# Side-chain replacements in a minibinder for a Falkowbacteria RNA-binding protein

The target was an RNA-binding protein from Candidatus Falkowbacteria.

Target sequence: MFYDLKSLLHKNIAQAGIKKQVDAVNIVALFNSLAPRVLGERLARETQALFVRDGILTIQCTSSVVMQEVCYRERAVLNALHKAVGGKAVKKMRYTT

Starting binder: SMILYYIEVLEELIRLLKALQGNSKLLKIVKQTASEAIKQFESMGFLENRELRKRAEELQKIIDGDGENEEVFKELIRALEKVVEVLKKMQ

The predicted pose of the binder on its target:
Amino acid sequence: MFYDLKSLLHKNIAQAGIKKQVDAVNIVALFNSLAPRVLGERLARETQALFVRDGILTIQCTSSVVMQEVCYRERAVLNALHKAVGGKAVKKMRYTT
Amino acid sequence: SMILYYIEVLEELIRLLKALQGNSKLLKIVKQTASEAIKQFESMGFLENRELRKRAEELQKIIDGDGENEEVFKELIRALEKVVEVLKKMQ
Repeated sequence: MFYDLKSLLHKNIAQAGIKKQVDAVNIVALFNSLAPRVLGERLARETQALFVRDGILTIQCTSSVVMQEVCYRERAVLNALHKAVGGKAVKKMRYTT
Repeated sequence: SMILYYIEVLEELIRLLKALQGNSKLLKIVKQTASEAIKQFESMGFLENRELRKRAEELQKIIDGDGENEEVFKELIRALEKVVEVLKKMQ
């Protein structure tokens, strides 16, 4: 009998009580993949999602100018993330250089 | 395709191992999932490919080990990456 490995993986993640940690990793990966579409190629190359903690997504920016530009688009980024995830996993964003 | 499916599963395992190094619950889950993938490779005849068999055997040795330290995470990541590389060639 063949098990659906993806279903087995996600079931075991939930049962082990580490779903939030796994979801945080997946949200970081999702931001990095959708950033070109939402922010454009230039800003996407100058930003990187680092981690999610306490519902806050931390974004590393190459300069304070980039930080301000991404901050201006925060609502658009959050909307895209929530649409892709199917819920409000991230409450707000934080920026660092 | 079934090969793409396994590539996607194994790449998710690699991402989780890299991001959550030191998490013993995750390590156990990854070992269980990887072990099941190898069993499915055998059932589907994928291990007739000699390169895949070699990488799967190397991976299985790491799965069977009892370590939980940082080096085990790195070894598991490397072994999974080698399996993924072979699967991509088989497409």

Every structure and binding outcome here was predicted by computation, not measured.

## Trial 1: Q40N

Binder Gln40, in helix 2, lay against target Phe2 and Leu5 and hydrogen-bonded to the target's Tyr3 backbone. The modeled complex suggested that Q40N left binding about level with the baseline, here the starting design. The shorter asparagine kept no steady contact, but binder Thr33 settled against target Leu5, perhaps compensating. The replacement was not kept.

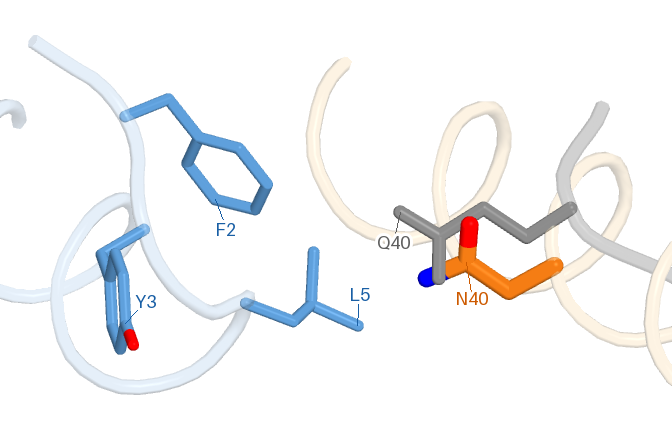
Q40N beside target Phe2, Tyr3 and Leu5, with the old side chain gray, the new one orange and target residues blue. The close-ups each come from a single predicted structure, whose polar contacts are dashed; a bond that most other predictions lack is treated as absent in the text.

## Trial 2: R55A

Binder Arg55, in helix 3, had no lasting contact with the target. Checked in silico, R55A looked like a wash. Alanine made no contact either, which probably explained the indifference, and the baseline stood.

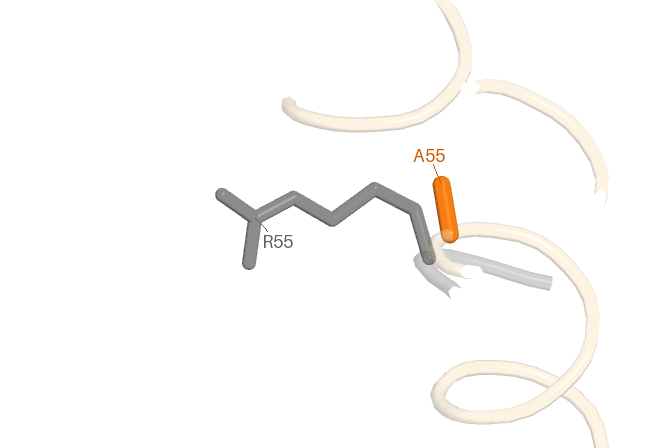
R55A, with no target residue near enough to draw.

## Trial 3: E12Q/R15I/Q40N

In binder helix 1, Glu12 rested on target Leu9 and Arg15 grazed target Val25, while Gln40 in helix 2 held target Phe2, Tyr3 and Leu5. Here's what E12Q/R15I/Q40N did to this binder: it raised predicted affinity, and all three replacements entered the baseline.

Gln12 hydrogen-bonded to target Asn26, Ile15 still only grazed Val25, and Asn40 brushed target Met1 and Leu5. Since Q40N alone had been neutral, the helix 1 changes were the likelier source, perhaps through the new pairing of amides, but neither was isolated.

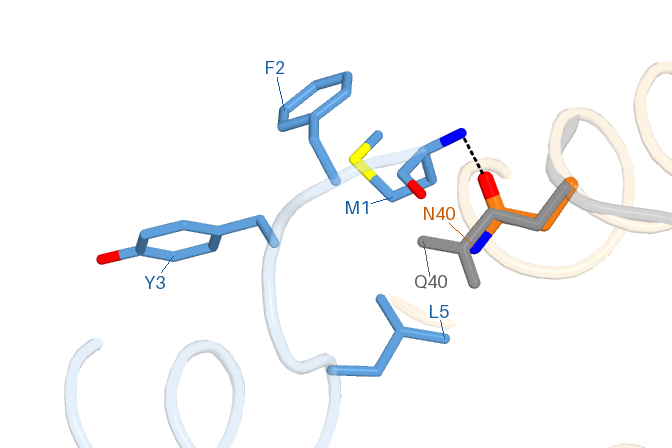
Q40N with target Met1, Phe2, Tyr3 and Leu5.

## Trial 4: L13I

Binder Leu13, in helix 1, sat against target Leu9. The model said L13I left the interface about as strong as before. Isoleucine only just reached Leu9, suggesting that looser hydrophobic contact was tolerable here. Leu13 stayed.

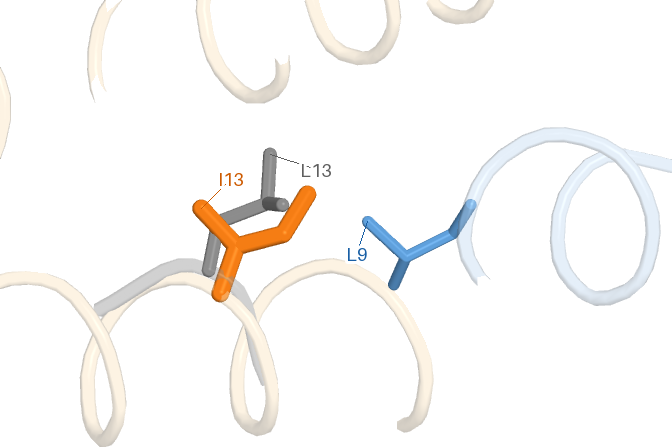
L13I next to target Leu9.

## Trial 5: Y5S

Binder Tyr5, in helix 1, leaned on target Leu5 and Lys6 and hydrogen-bonded to their backbone and to target Asp4. Y5S had no appreciable effect on predicted binding and was not kept.

Serine made no steady contact, and the salt bridge from binder Glu8 to target Lys6 disappeared. Gains in helix 2 may have offset this: binder Gln32 hydrogen-bonded to target Asn12, and binder Glu36 met target Leu8.

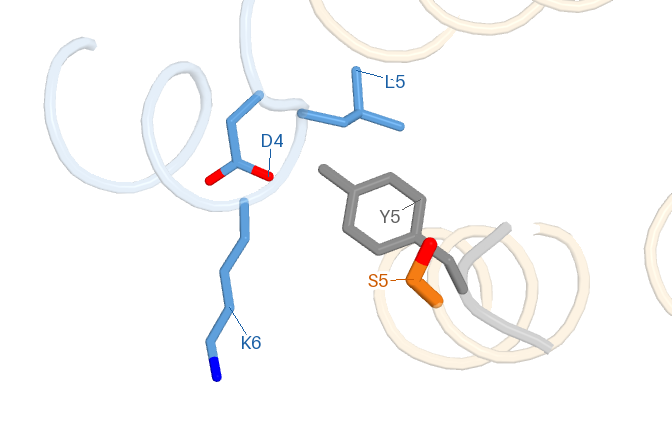
Y5S with target Asp4, Leu5 and Lys6.

## Trial 6: Y5H/A37T/N40Q

Binder Tyr5 engaged target Asp4, Leu5 and Lys6. In helix 2, Ala37 skimmed target Leu5, and Asn40 skimmed target Met1 and Leu5. When binding was computed for Y5H/A37T/N40Q, the result was parity, so the baseline remained.

His5 kept only faint contacts, while Thr37 and Gln40 pressed against Leu5 and Gln40 regained its bond to the target's Tyr3 backbone. Losses and gains plausibly canceled.

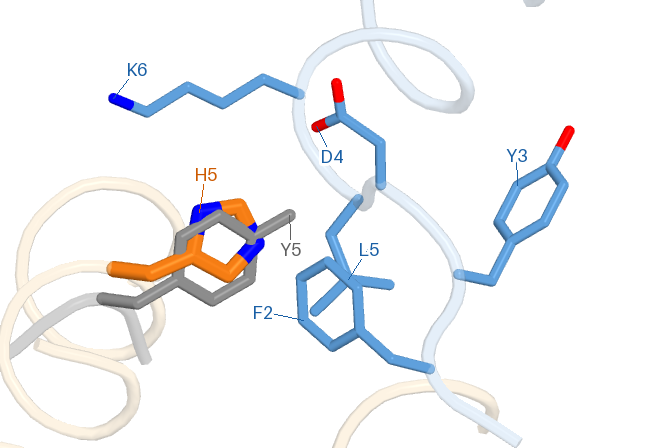
Y5H alongside the target stretch from Phe2 to Lys6.

## Trial 7: I15V

Binder Ile15 lay just within reach of target Val25. The modeled complex suggested that I15V did not change binding relative to the baseline. Valine lightly touched target Val25 and Ala29, so the missing carbon apparently mattered little at this peripheral spot. Ile15 was retained.

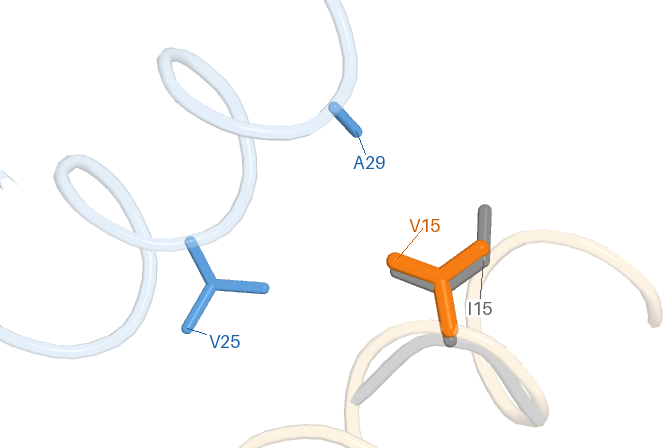
I15V near target Val25 and Ala29.

## Trial 8: Y5F

Y5F removed the hydroxyl from binder Tyr5, which hydrogen-bonded to target Asp4 and the Leu5 and Lys6 backbone. In silico, it looked like an even trade and was not adopted.

Phenylalanine lost those bonds but still covered Leu5 and Lys6. Binder Gln32, Thr33 and Glu36 picked up target Asn12, Leu5 and Leu8, respectively. As with serine, helix 2 may have made up the difference.

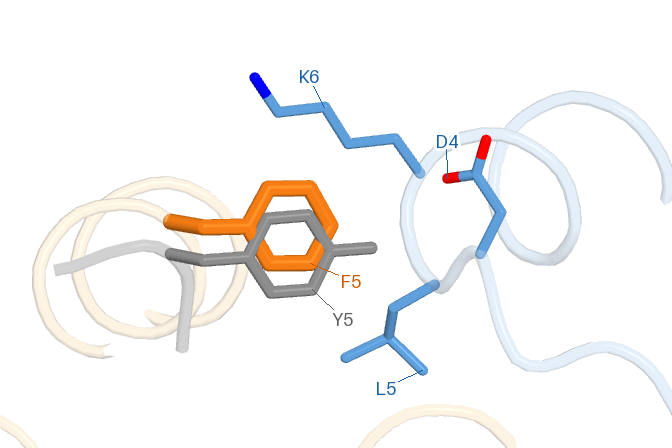
Y5F with target Asp4, Leu5 and Lys6.

## Trial 9: Y6F/E8K/L20P

In binder helix 1, Tyr6 contacted target Leu5 and Glu8 paired with target Lys6. Leu20, in the following loop, rested on target Gln21 and Val25. What Y6F/E8K/L20P did was lower predicted affinity, and it was discarded.

Phe6 kept Leu5 and added target Phe2, but Lys8 and Pro20 had no steady partners. Reversing the charge near Lys6 could have hurt, as could trading leucine's hydrophobic reach for a backbone-constraining proline. This trial could not separate them.

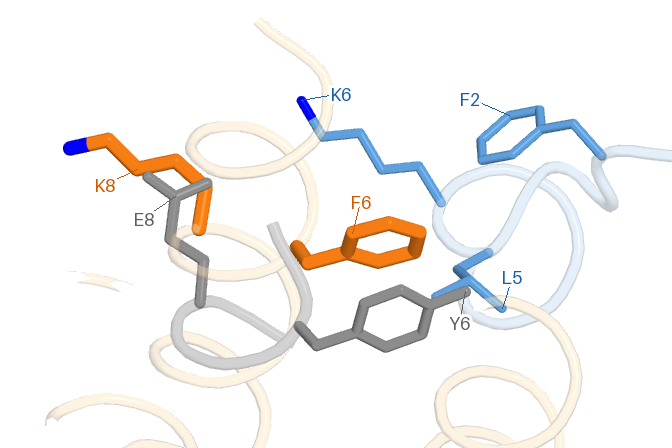
Y6F and E8K with target Phe2, Leu5 and Lys6.

## Trial 10: V9D/T33Y/E36W

Binder Val9, in helix 1, nestled against target Leu5 and Lys6. In helix 2, Thr33 grazed target Leu5 and Leu9, and Glu36 lay on Leu5. The model said V9D/T33Y/E36W greatly weakened the interface, so the baseline stood.

Asp9 formed a salt bridge with Lys6 but left Leu5. Tyr33 contacted Leu5 and Leu9, and Trp36 covered target Tyr3, Leu5 and Leu8. Meanwhile, binder Tyr5 and Gln12 lost their bonds to target Asp4 and Asn26. A carboxylate beside a hydrophobic patch may have been costly, or the large rings may have shifted the helices.

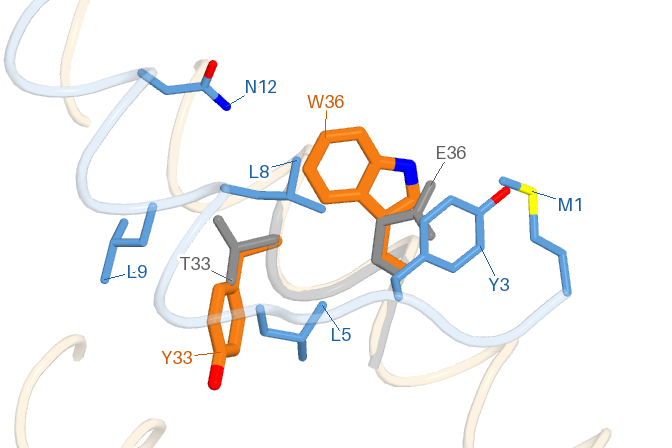
E36W and T33Y with target Met1, Tyr3, Leu5, Leu8, Leu9 and Asn12.

## Trial 11: L20T

Binder loop residue Leu20 spanned target Gln21 and Val25. L20T weakened predicted binding and was dropped. Threonine kept Gln21 but lost Val25, although binder Ile15 gained target Ala29. The shorter, more polar side chain probably left Val25 less covered, consistent with the proline variant.

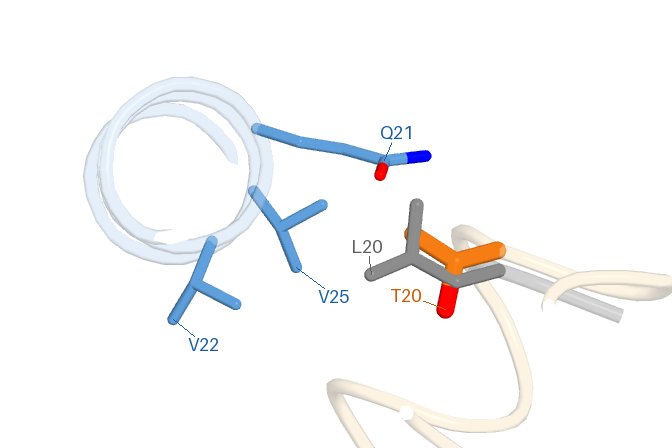
L20T with target Gln21, Val22 and Val25.

## Trial 12: N23S/N40Q/G67E

Binder loop residue Asn23 hydrogen-bonded to target Gln21, Asn40 brushed target Met1 and Leu5, and Gly67, in another loop, had no steady partner. Computed binding for N23S/N40Q/G67E came out level with the baseline, which was retained.

Ser23 lost the hydrogen bond, Gln40 recovered target Phe2, Leu5 and the Tyr3 backbone, and Glu67 stayed uninvolved. A loss at one end of the interface may have balanced a gain at the other.

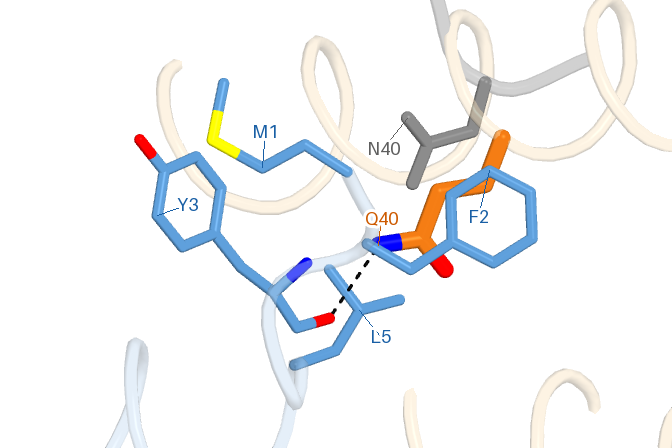
N40Q with target Met1, Phe2, Tyr3 and Leu5.

## Trial 13: A19V

Binder Ala19, late in helix 1, sat on target Val25. The modeled complex suggested that A19V loosened binding, so alanine stayed. Valine still met Val25, but binder Gln12 lost its bond to target Asn26. The added bulk may have nudged the helix away, and valine generally suits helices less well than alanine.

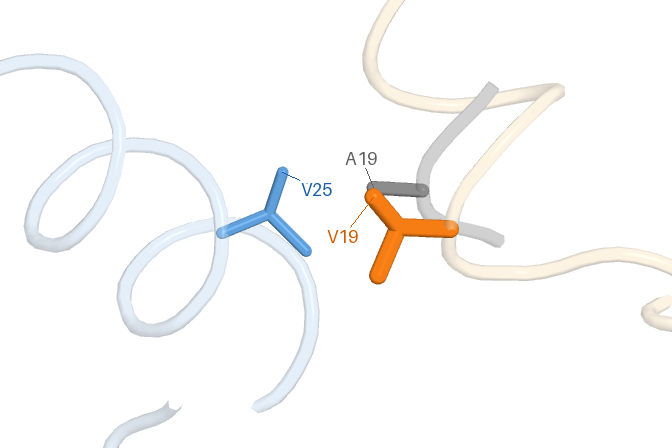
A19V against target Val25.

## Trial 14: E8L/L26A/N40L

Binder Glu8 paired with target Lys6. In helix 2, Leu26 lay against target Ile18, and Asn40 skimmed target Met1 and Leu5. Checked in silico, E8L/L26A/N40L looked like a downgrade and was set aside.

Leu8 had no steady contact, Ala26 scarcely reached Ile18, and Leu40 settled onto Leu5. The lost salt bridge, the thinner cover on Ile18, or both probably outweighed the new packing.

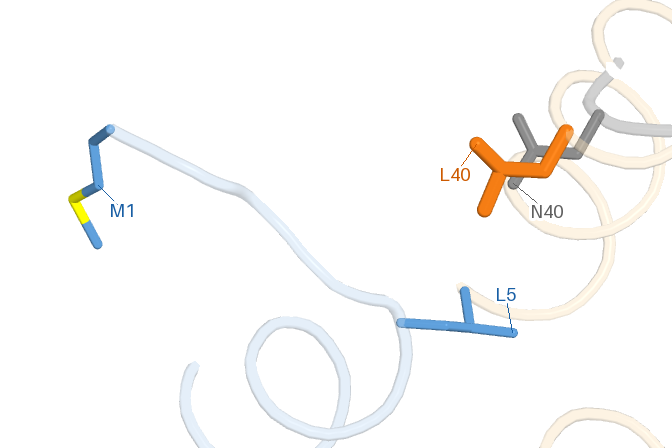
N40L with target Met1 and Leu5.

## Trial 15: Q12N

Binder Gln12 hydrogen-bonded to target Asn26 from helix 1. Here's what Q12N did: it raised predicted affinity, and the variant became the baseline.

Binder Asn12 kept the bond with a side chain one carbon shorter, and binder Ile15 now rested on target Ala29. A less flexible amide may have cost less to hold in place, or let the helices sit closer.

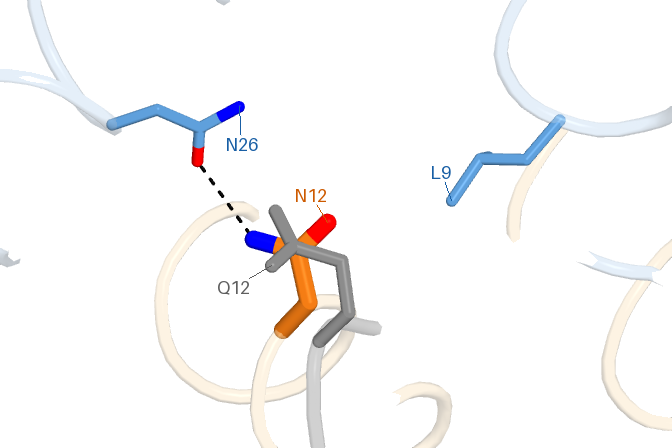
Q12N with target Leu9 and Asn26.

## Trial 16: G22I

Binder Gly22, in the loop between helices 1 and 2, made no steady target contact. The model said G22I weakened the interface, so glycine was kept.

Isoleucine found no partner either, but binder Lys25 and Leu26 lost target Ile18 while binder Ile29 gained it. The turn may have relied on backbone angles that glycine adopts easily, so that replacing it repositioned helix 2.

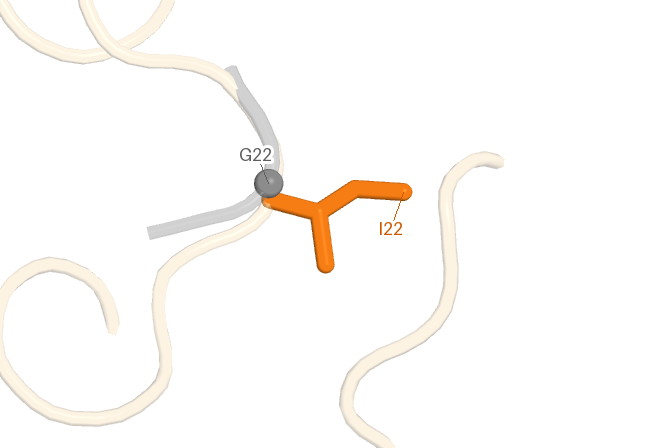
G22I, with no target residue close enough to show.

## Trial 17: Y5H/N23R/A37T

Binder Tyr5 engaged target Asp4, Leu5 and Lys6, Asn23 bonded to target Gln21, and Ala37 grazed target Leu5. When binding was computed for Y5H/N23R/A37T, the result was a loss relative to the baseline, and nothing was carried forward.

His5 kept only Lys6, Arg23 still bonded to Gln21, and Thr37 contacted Leu5. Target Ile18 again lost binder Leu26 and gained binder Ile29. Y5H and A37T had been tolerated alongside N40Q on an earlier baseline, so arginine may have disturbed the loop, or compensation from Gln40 may have been missing.

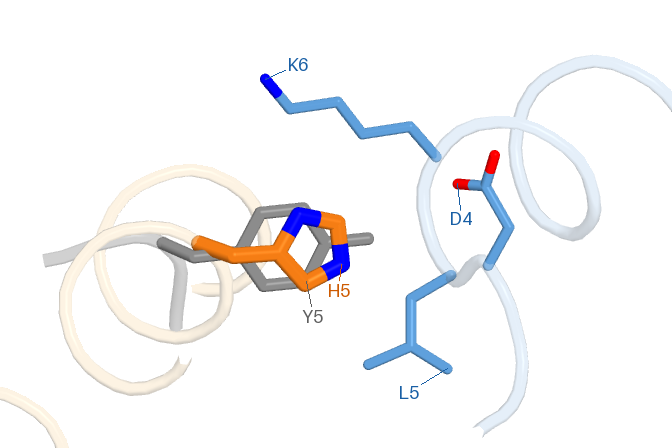
Y5H with target Asp4, Leu5 and Lys6.

## The final design: E12N/R15I/Q40N

The best design came from trial 15. It was predicted to bind better than the start, with a confidently modeled interface.

Final sequence: SMILYYIEVLENLIILLKALQGNSKLLKIVKQTASEAIKNFESMGFLENRELRKRAEELQKIIDGDGENEEVFKELIRALEKVVEVLKKMQ

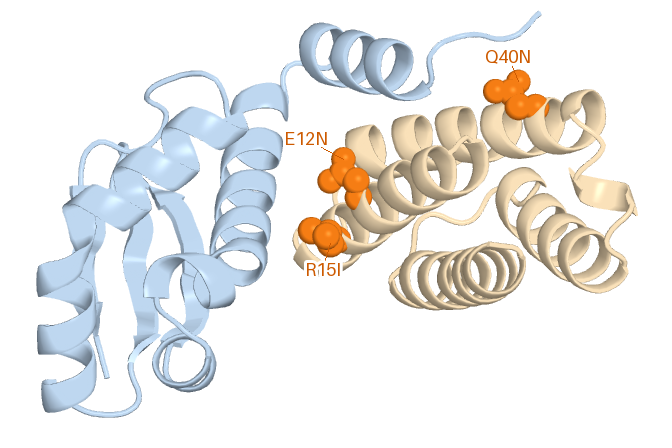
The final complex, with the target pale blue, the binder pale orange and the side chains changed by E12N/R15I/Q40N as orange spheres.

## What this target wants from a binder

The predictions favored hydrophobic cover along the target's helices: binder Tyr6 and Val9 on target Leu5, binder Leu13 on target Leu9, binder Leu16, Ala19 and Leu20 around target Val25, and binder Leu26 and Ile29 on target Ile18 and Ile13. Single replacements supported a small residue at binder position 19, a long hydrophobic one at 20 and glycine at 22.

The clearest polar preference was a short amide at binder position 12, facing target Asn26. Binder positions 5 and 40 tolerated varied side chains, and 13 and 15 accepted similar hydrophobic ones. Keeping binder Glu8 opposite target Lys6 looked prudent, though it was never replaced alone and one neutral variant lost that bridge.

The predictions disfavored branched bulk at binder positions 19 and 22, a shorter polar residue at 20, and, most strongly, a charge at 9 combined with large aromatics at 33 and 36.